# Mutating a nanobody against a KTSC domain-containing protein

The target is a KTSC domain-containing protein from Rathayibacter sp. VKM Ac-2801.

Target sequence: MNRNRVVSSNVAEVGYDPTTKILEVAFVNGGVYQYLDIPGPLYDELITAPSIGRYLHARIKNAGYTVLRLA

Starting nanobody, numbered sequentially: QVQLVESGGGLVQAGASLRLSCAASGSTYSDGIYVMGWYRQAPGKQRELVAAINLGSGYPNYADSVKGRFTISRDRAKNMVYLQMNSLKPEDTAVYYCNFRGYGWYGGEESWGQGTQVTVSS

Here is the predicted structure of the unmutated complex.
């Protein structure tokens, strides 16, 4: 999945596929994860949030979406 | 680099409206994601999000405290955003800063305006 570099201290890159609803996140300290069944509005809120890292933790990691580790 | 020019601040009474404008200029990459918006900072408080908008999709994000009263909009052709502030309250008093964030494969970038004072008196 294509990813963009973001402005964040702990998230390096974020990618989203609106067809598959897969959110892919690469962290600064390593690790690449896919979050499944992410609605488009949730992705839009993530990239417009004041802190991408805090938003990801509070609203995505802790919300019970299926997660896959790719690396 | 992106430079931001903001305008529209002032002194108004509670219940009044103001409209803030912010223009982005400078070099950007054609395939990036661009988010513009407004943050505010009152004396003794942390800078907080007011509203942001994805310039490409038009998707807005609002702080809960301003939902229903403030509306963000964009002009894609001019790289401008507007903040319509209705039903202003004394607690909306702050310096309002325009913010730009560009995300791309090359890296992320962020720019801030110099701020415009909004003062709401009772």

All structures and binding outcomes here are computed, so experiments might show something different.

## Trial 1

Q: What happens when the nanobody takes Tyr59 to Phe in CDR2 and Tyr103 to Phe in CDR3?

A: The pair is predicted to impair binding. In the starting design, Tyr59 lies against target Pro41, Asp44 and Glu45, hydrogen bonding to Glu45 and the Pro41 backbone. Tyr103 meets a hydrophobic patch of target Val6, Val7, Ile47 and Ile52. Both mutations keep the ring and remove its hydroxyl. Lost hydrogen bonding may be the cost, but the variant cannot be placed reliably, and neither mutation can be blamed alone.

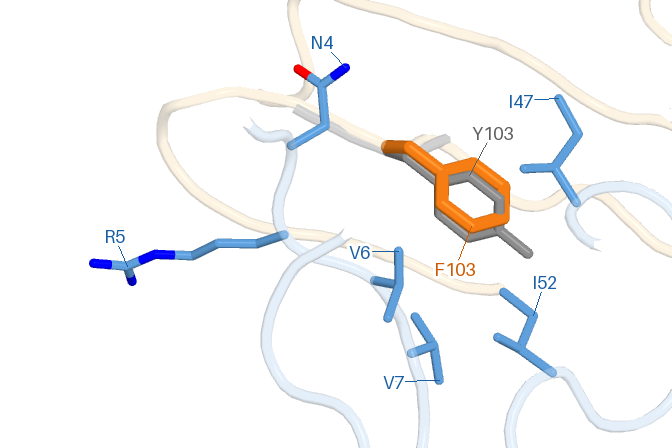
Tyr103 to Phe, with the old side chain gray, the new one orange, and target residues including Val6, Val7, Ile47 and Ile52 blue. Each close-up shows one of several predicted models, with close polar atoms joined by dashes; the description keeps to bonds found in a majority of the models.

## Trial 2

Q: How do Asn54 to Gln in CDR2 and Gly104 to Ala in CDR3 compare with the start?

A: The calculation disfavors them. Asn54 only grazes target Asp44, Ile47 and Thr48, while Gly104 makes a backbone-to-backbone hydrogen bond with target Arg5. Both mutations add bulk, though alanine retains the backbone groups for that bond. With the new binding geometry uncertain, the cause stays open.

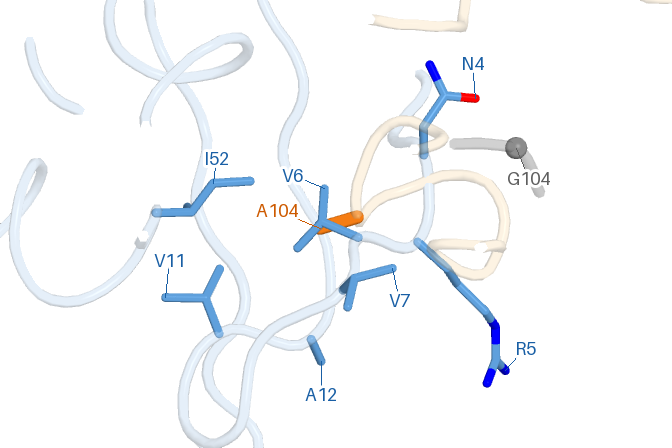
Gly104 to Ala, overlaid on the earlier pose near target Arg5, Val6 and Val7.

## Trial 3

Q: What does Gly107 to Asp in CDR3 do on its own?

A: It is strongly disfavored by the calculation. Gly107 has only marginal contact with target Arg5, and although aspartate could in principle pair with arginine, no dependable complex emerges. Glycine allows backbone angles that other residues resist, so the loop may need that freedom here, or may lack room for a side chain.

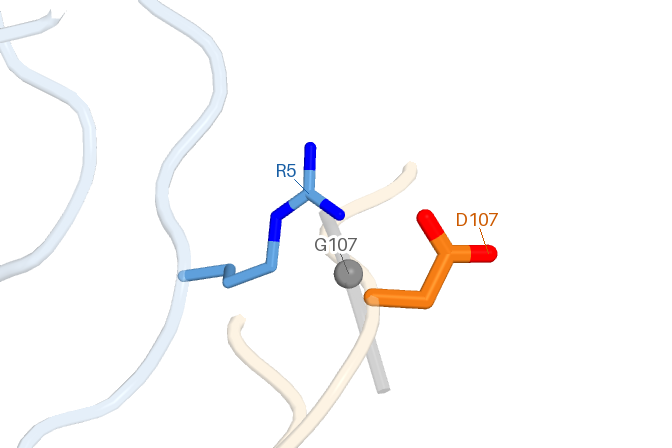
Gly107 to Asp beside target Arg5.

## Trial 4

Q: CDR3 receives Arg101 to Phe and Gly104 to Asp. What is the effect?

A: Binding is predicted to be severely impaired. Arg101 hydrogen bonds to the backbone of target Ala49 and Pro50 and rests against Pro50. A phenylalanine side chain cannot donate such bonds, while aspartate adds a charge where Gly104 bonds to target Arg5. Either could disturb the fit, but the variant's position is too uncertain to tell.

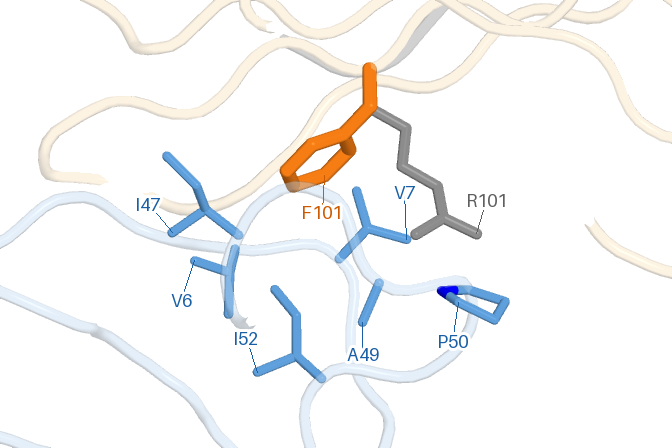
Arg101 to Phe, superimposed on the earlier pose near target Ala49 and Pro50.

## Trial 5

Q: How does the nanobody fare with Ser57 to Ile and Tyr59 to Phe, both in CDR2?

A: The calculation disfavors this pair by a wide margin. Ser57 just reaches target Asp44, so isoleucine would bring a bulky nonpolar group near a carboxylate. Phenylalanine also gives up the hydroxyl of Tyr59, a residue that hydrogen bonds to target Pro41 and Glu45. These are only possible costs, since no trustworthy arrangement is found.

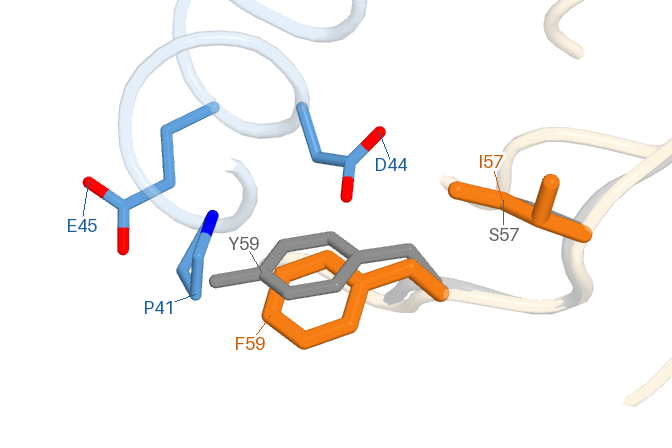
Ser57 to Ile and Tyr59 to Phe, overlaid on the earlier pose by target Pro41, Asp44 and Glu45.

## Trial 6

Q: What follows from Ala52 to Leu in CDR2 with Gly107 to Pro in CDR3?

A: They are predicted to impair binding greatly, leaving the start as the running best. Ala52 brushes target Thr48, and Gly107 brushes target Arg5. The variant has no well-defined placement, but leucine may crowd a small space, and proline may restrict the loop where aspartate was already poorly tolerated.

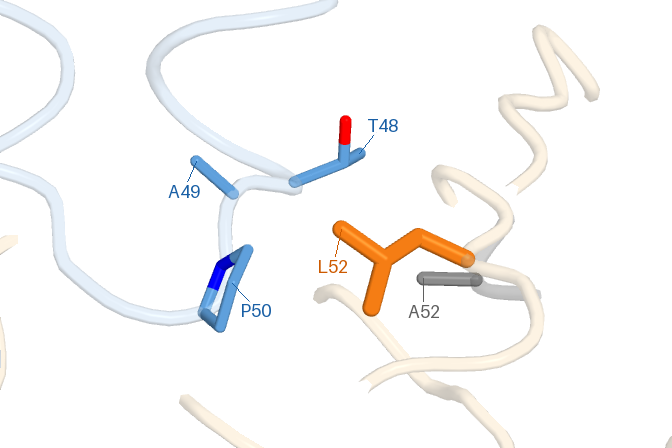
Ala52 to Leu, set onto the earlier pose near target Thr48, Ala49 and Pro50.

## Trial 7

Q: What is the effect of Asn54 to Ile in CDR2 with Trp105 to Pro in CDR3?

A: The pair is predicted to improve binding, and both mutations enter the running best. Where Asn54 only grazed target Asp44, Ile47 and Thr48, Ile54 sits snugly against them. A branched hydrocarbon suits the side chain of Ile47 and the methyl group of Thr48 on this helix. Trp105 lightly touched target Arg3, Asn4 and Arg5, and Pro105 skims the last two. The closer fit at 54 is a plausible source of the gain, though proline may also help by shaping the loop.

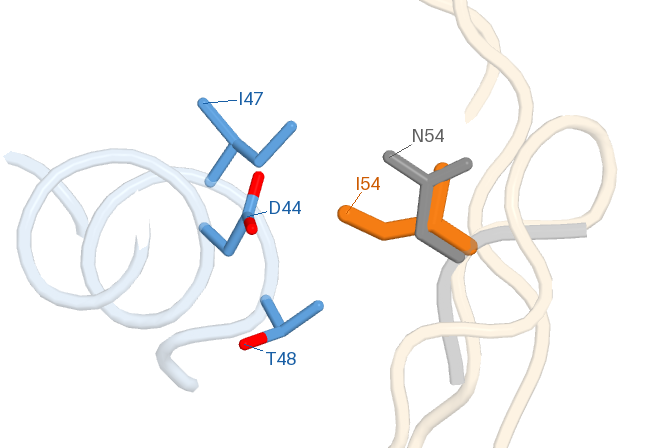
Asn54 to Ile with target Asp44, Ile47 and Thr48.

## Trial 8

Q: How does the running best respond to Tyr59 to Leu and Tyr103 to Val?

A: The calculation strongly disfavors the change. In the running best, Tyr59 leans on target Asp44 and Glu45. Tyr103 covers target Val6, Val7, Ile47 and Ile52 and now hydrogen bonds to the Ile47 backbone. The variant yields no reliable complex, which suggests that a smaller aliphatic group cannot replace at least one of these broad rings.

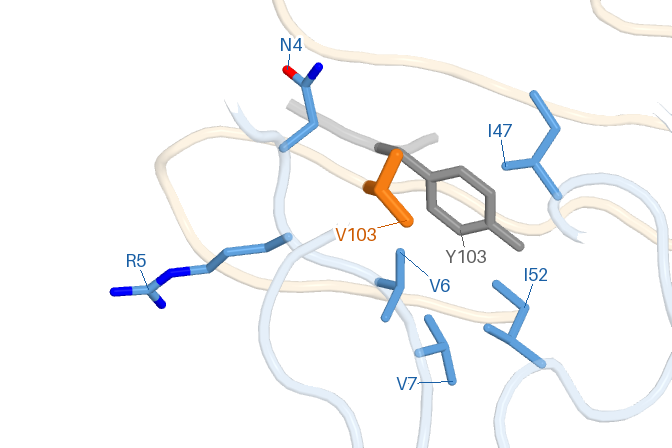
Tyr103 to Val among target Val6, Val7, Ile47 and Ile52.

## Trial 9

Q: What does the charge reversal Glu109 to Arg in CDR3 do?

A: Predicted binding is essentially unchanged, and the running best keeps Glu109. Both side chains make only glancing contact with target Val7. Neither has a charged partner on the target, which probably explains why the sign of the charge matters so little.

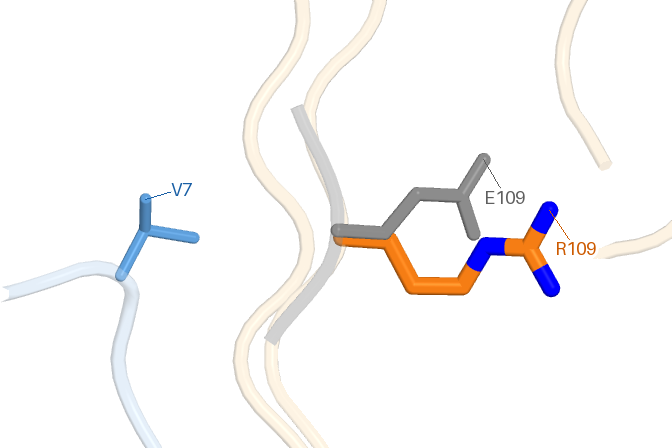
Glu109 to Arg near target Val7.

## Trial 10

Q: What about Glu110 to Met, one position further along CDR3?

A: This mutation is disfavored by the calculation. Glu110 rests against target Val7, and so does Met110, a seemingly natural partner for valine. Elsewhere, however, nanobody Arg101 loses its hydrogen bond to the backbone of target Pro50. The glutamate may help hold that arginine in position, which a neutral side chain would do less well.

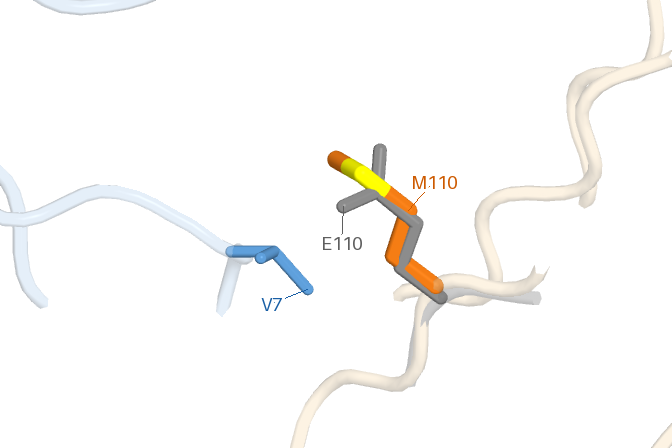
Glu110 to Met beside target Val7.

## Trial 11

Q: CDR3 takes Pro105 to Tyr and Gly107 to Pro. How does the design fare?

A: The pair is predicted to impair binding sharply. Both positions still skim target Arg5, and position 105 loses only a faint contact with target Asn4, so the contacts do not explain the size of the drop. Every variant so far that replaces Gly107 fares badly, which points tentatively to loop shape.

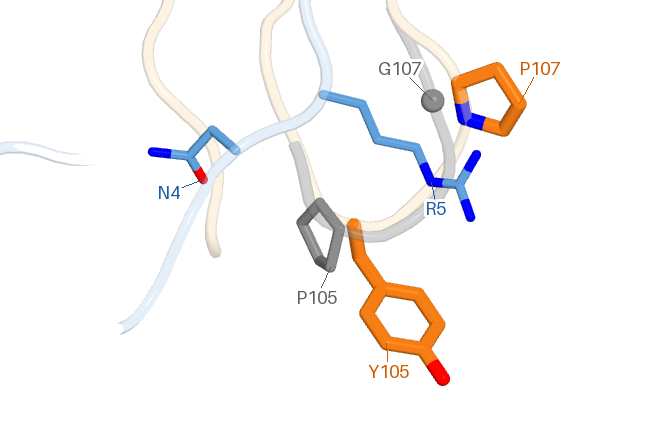
Pro105 to Tyr and Gly107 to Pro near target Asn4 and Arg5.

## Trial 12

Q: What comes of Ile54 to Thr in CDR2 together with Tyr106 to Leu in CDR3?

A: They are heavily disfavored by the calculation. Ile54 fits against target Asp44, Ile47 and Thr48, whereas Tyr106 hardly reaches target Arg5. Threonine is branched like isoleucine but smaller and more polar, so it may weaken the contact with the helix. The variant's geometry is unresolved, and leucine may contribute too.

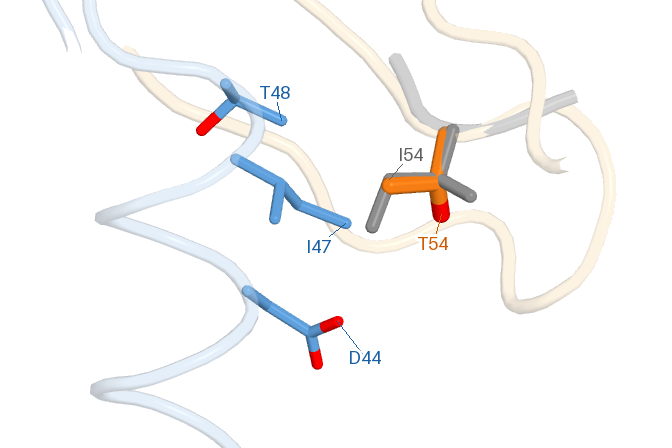
Ile54 to Thr with target Asp44, Ile47 and Thr48.

## Trial 13

Q: How do Arg101 to Tyr and Pro105 to Leu in CDR3 affect the nanobody?

A: They are predicted to impair binding greatly. Arg101 hydrogen bonds to the backbone of target Ala49 and Pro50, while Pro105 sits loosely by target Asn4 and Arg5. No convincing complex results, as in trial 4. An aromatic residue probably cannot match arginine's flexible reach and multiple donors, although both trials include a second mutation.

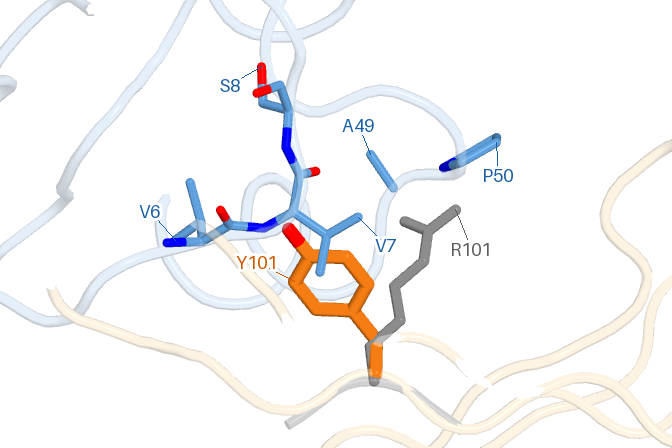
Arg101 to Tyr, overlaid on the earlier pose near target Val7, Ala49 and Pro50.

## Trial 14

Q: What happens with Tyr59 to Phe in CDR2 and Tyr106 to Ser in CDR3?

A: The calculation favors the pair, and both are carried forward. Tyr59 lay against target Asp44 and Glu45, and Phe59 extends that contact to Pro41. Ser106, like the tyrosine before it, only brushes target Arg5. The gain comes even though nanobody Tyr103 loses its hydrogen bond to the backbone of target Ile47.

Phe59 also appears in the disfavored trials 1 and 5, with different partners and in a design where Tyr59 made hydrogen bonds to the target. Those bonds are absent after trial 7, so the hydroxyl may have become dispensable. Ser106 could also be responsible for the gain.

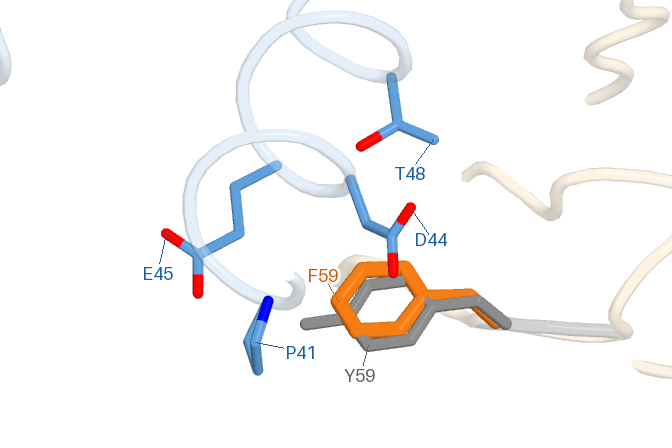
Tyr59 to Phe with target Pro41, Asp44, Glu45 and Thr48.

## Trial 15

Q: CDR2 receives Ile54 to Met and Asn61 to Met. What is the result?

A: Binding is predicted to be severely impaired. Ile54 lies against target Asp44, Ile47 and Thr48, and Asn61 both touches and hydrogen bonds to Thr48. Methionine is a poor substitute for that polar amide, and it is longer and more flexible than isoleucine. The pair may disrupt the fit around Thr48, though the variant cannot be positioned with confidence.

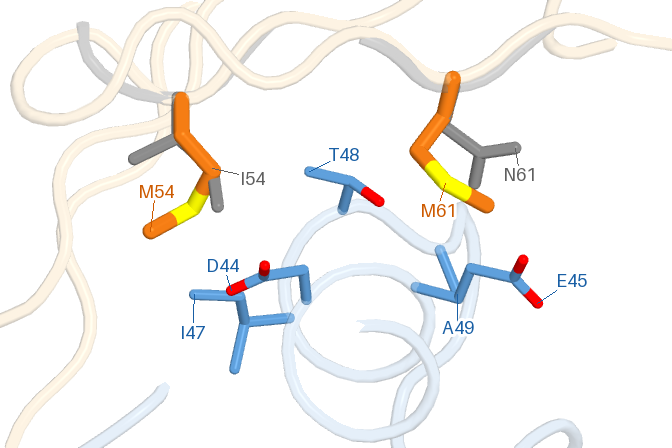
Ile54 to Met and Asn61 to Met, superimposed on the earlier pose near target Asp44, Ile47 and Thr48.

## Trial 16

Q: What does Pro105 to Glu in CDR3 do alone?

A: The calculation shows no clear preference, so Pro105 stays. Either residue makes only light contact with target Arg3, Asn4 and Arg5, and glutamate gains no salt bridge to the arginines. Proline's rigidity therefore seems inessential here.

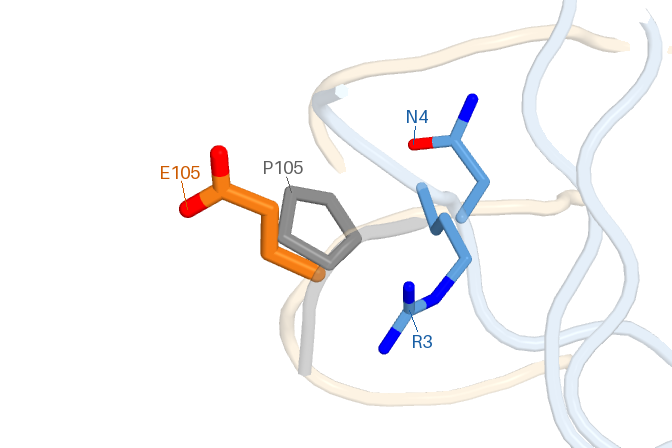
Pro105 to Glu near target Arg3 and Asn4.

## Trial 17

Q: How does Gly104 to Thr in CDR3 compare with the running best?

A: It is predicted to improve binding and is kept. Thr104 preserves the backbone-to-backbone hydrogen bond with target Arg5, while nanobody Ile33 loses its contact with target Ile47. The contacts do not explain the gain. Threonine's preference for an extended backbone may steady the pairing with Arg5. Alanine and aspartate lack that preference, but each was tried only alongside another mutation.

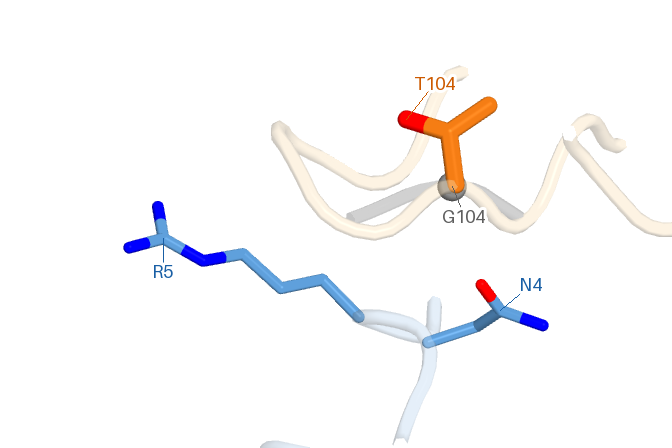
Gly104 to Thr beside target Asn4 and Arg5.

## The resulting design

The overall best is the design from trial 17, which the calculation strongly favors over the start and places on the target with confidence. It carries Asn54 to Ile, Tyr59 to Phe, Gly104 to Thr, Trp105 to Pro and Tyr106 to Ser.

Final sequence: QVQLVESGGGLVQAGASLRLSCAASGSTYSDGIYVMGWYRQAPGKQRELVAAIILGSGFPNYADSVKGRFTISRDRAKNMVYLQMNSLKPEDTAVYYCNFRGYTPSGGEESWGQGTQVTVSS

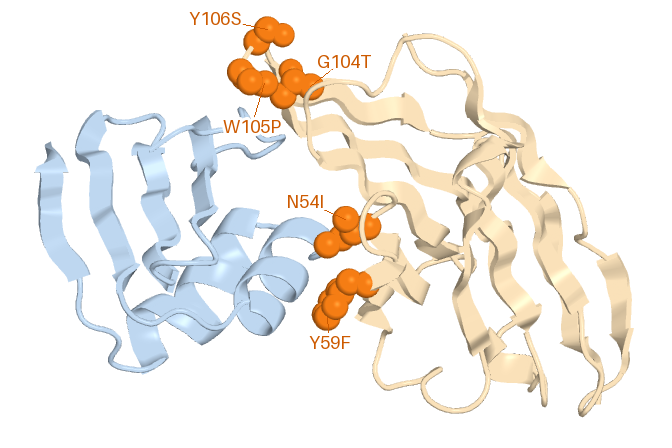
The whole final complex, with the target pale blue, the nanobody pale orange, and side chains that differ from the start as orange spheres.

## What this target wants from a binder

Along the target's helical surface, the predictions favor well-fitted, mostly nonpolar side chains. Nanobody Phe59 lays a ring over target Pro41, Asp44 and Glu45, and nanobody Ile54 meets target Asp44 and Thr48. Nanobody Val35, Ala52 and Asn61 also gather around target Thr48, with Asn61 supplying a hydrogen bond. Framework Tyr39 and Leu49 rest against target Pro50.

In CDR3, they favor an aromatic residue at 103 for the patch of target Val6, Val7, Ile47 and Ile52. They also favor hydrogen bonds to the target backbone, from arginine at 101 to Ala49 and Pro50, and from the main chain of threonine at 104 to Arg5. Glycine is preferred at 107, and glutamate over methionine at 110, while 105 and 109 each tolerate a change of charge.

The clearest changes to avoid are Gly107 to Asp and Glu110 to Met, each predicted to impair binding alone. On the weaker evidence of paired mutations, the predictions also disfavor proline at 107, aromatic residues at 101, smaller aliphatic residues at 59 and 103, and methionines at 54 and 61.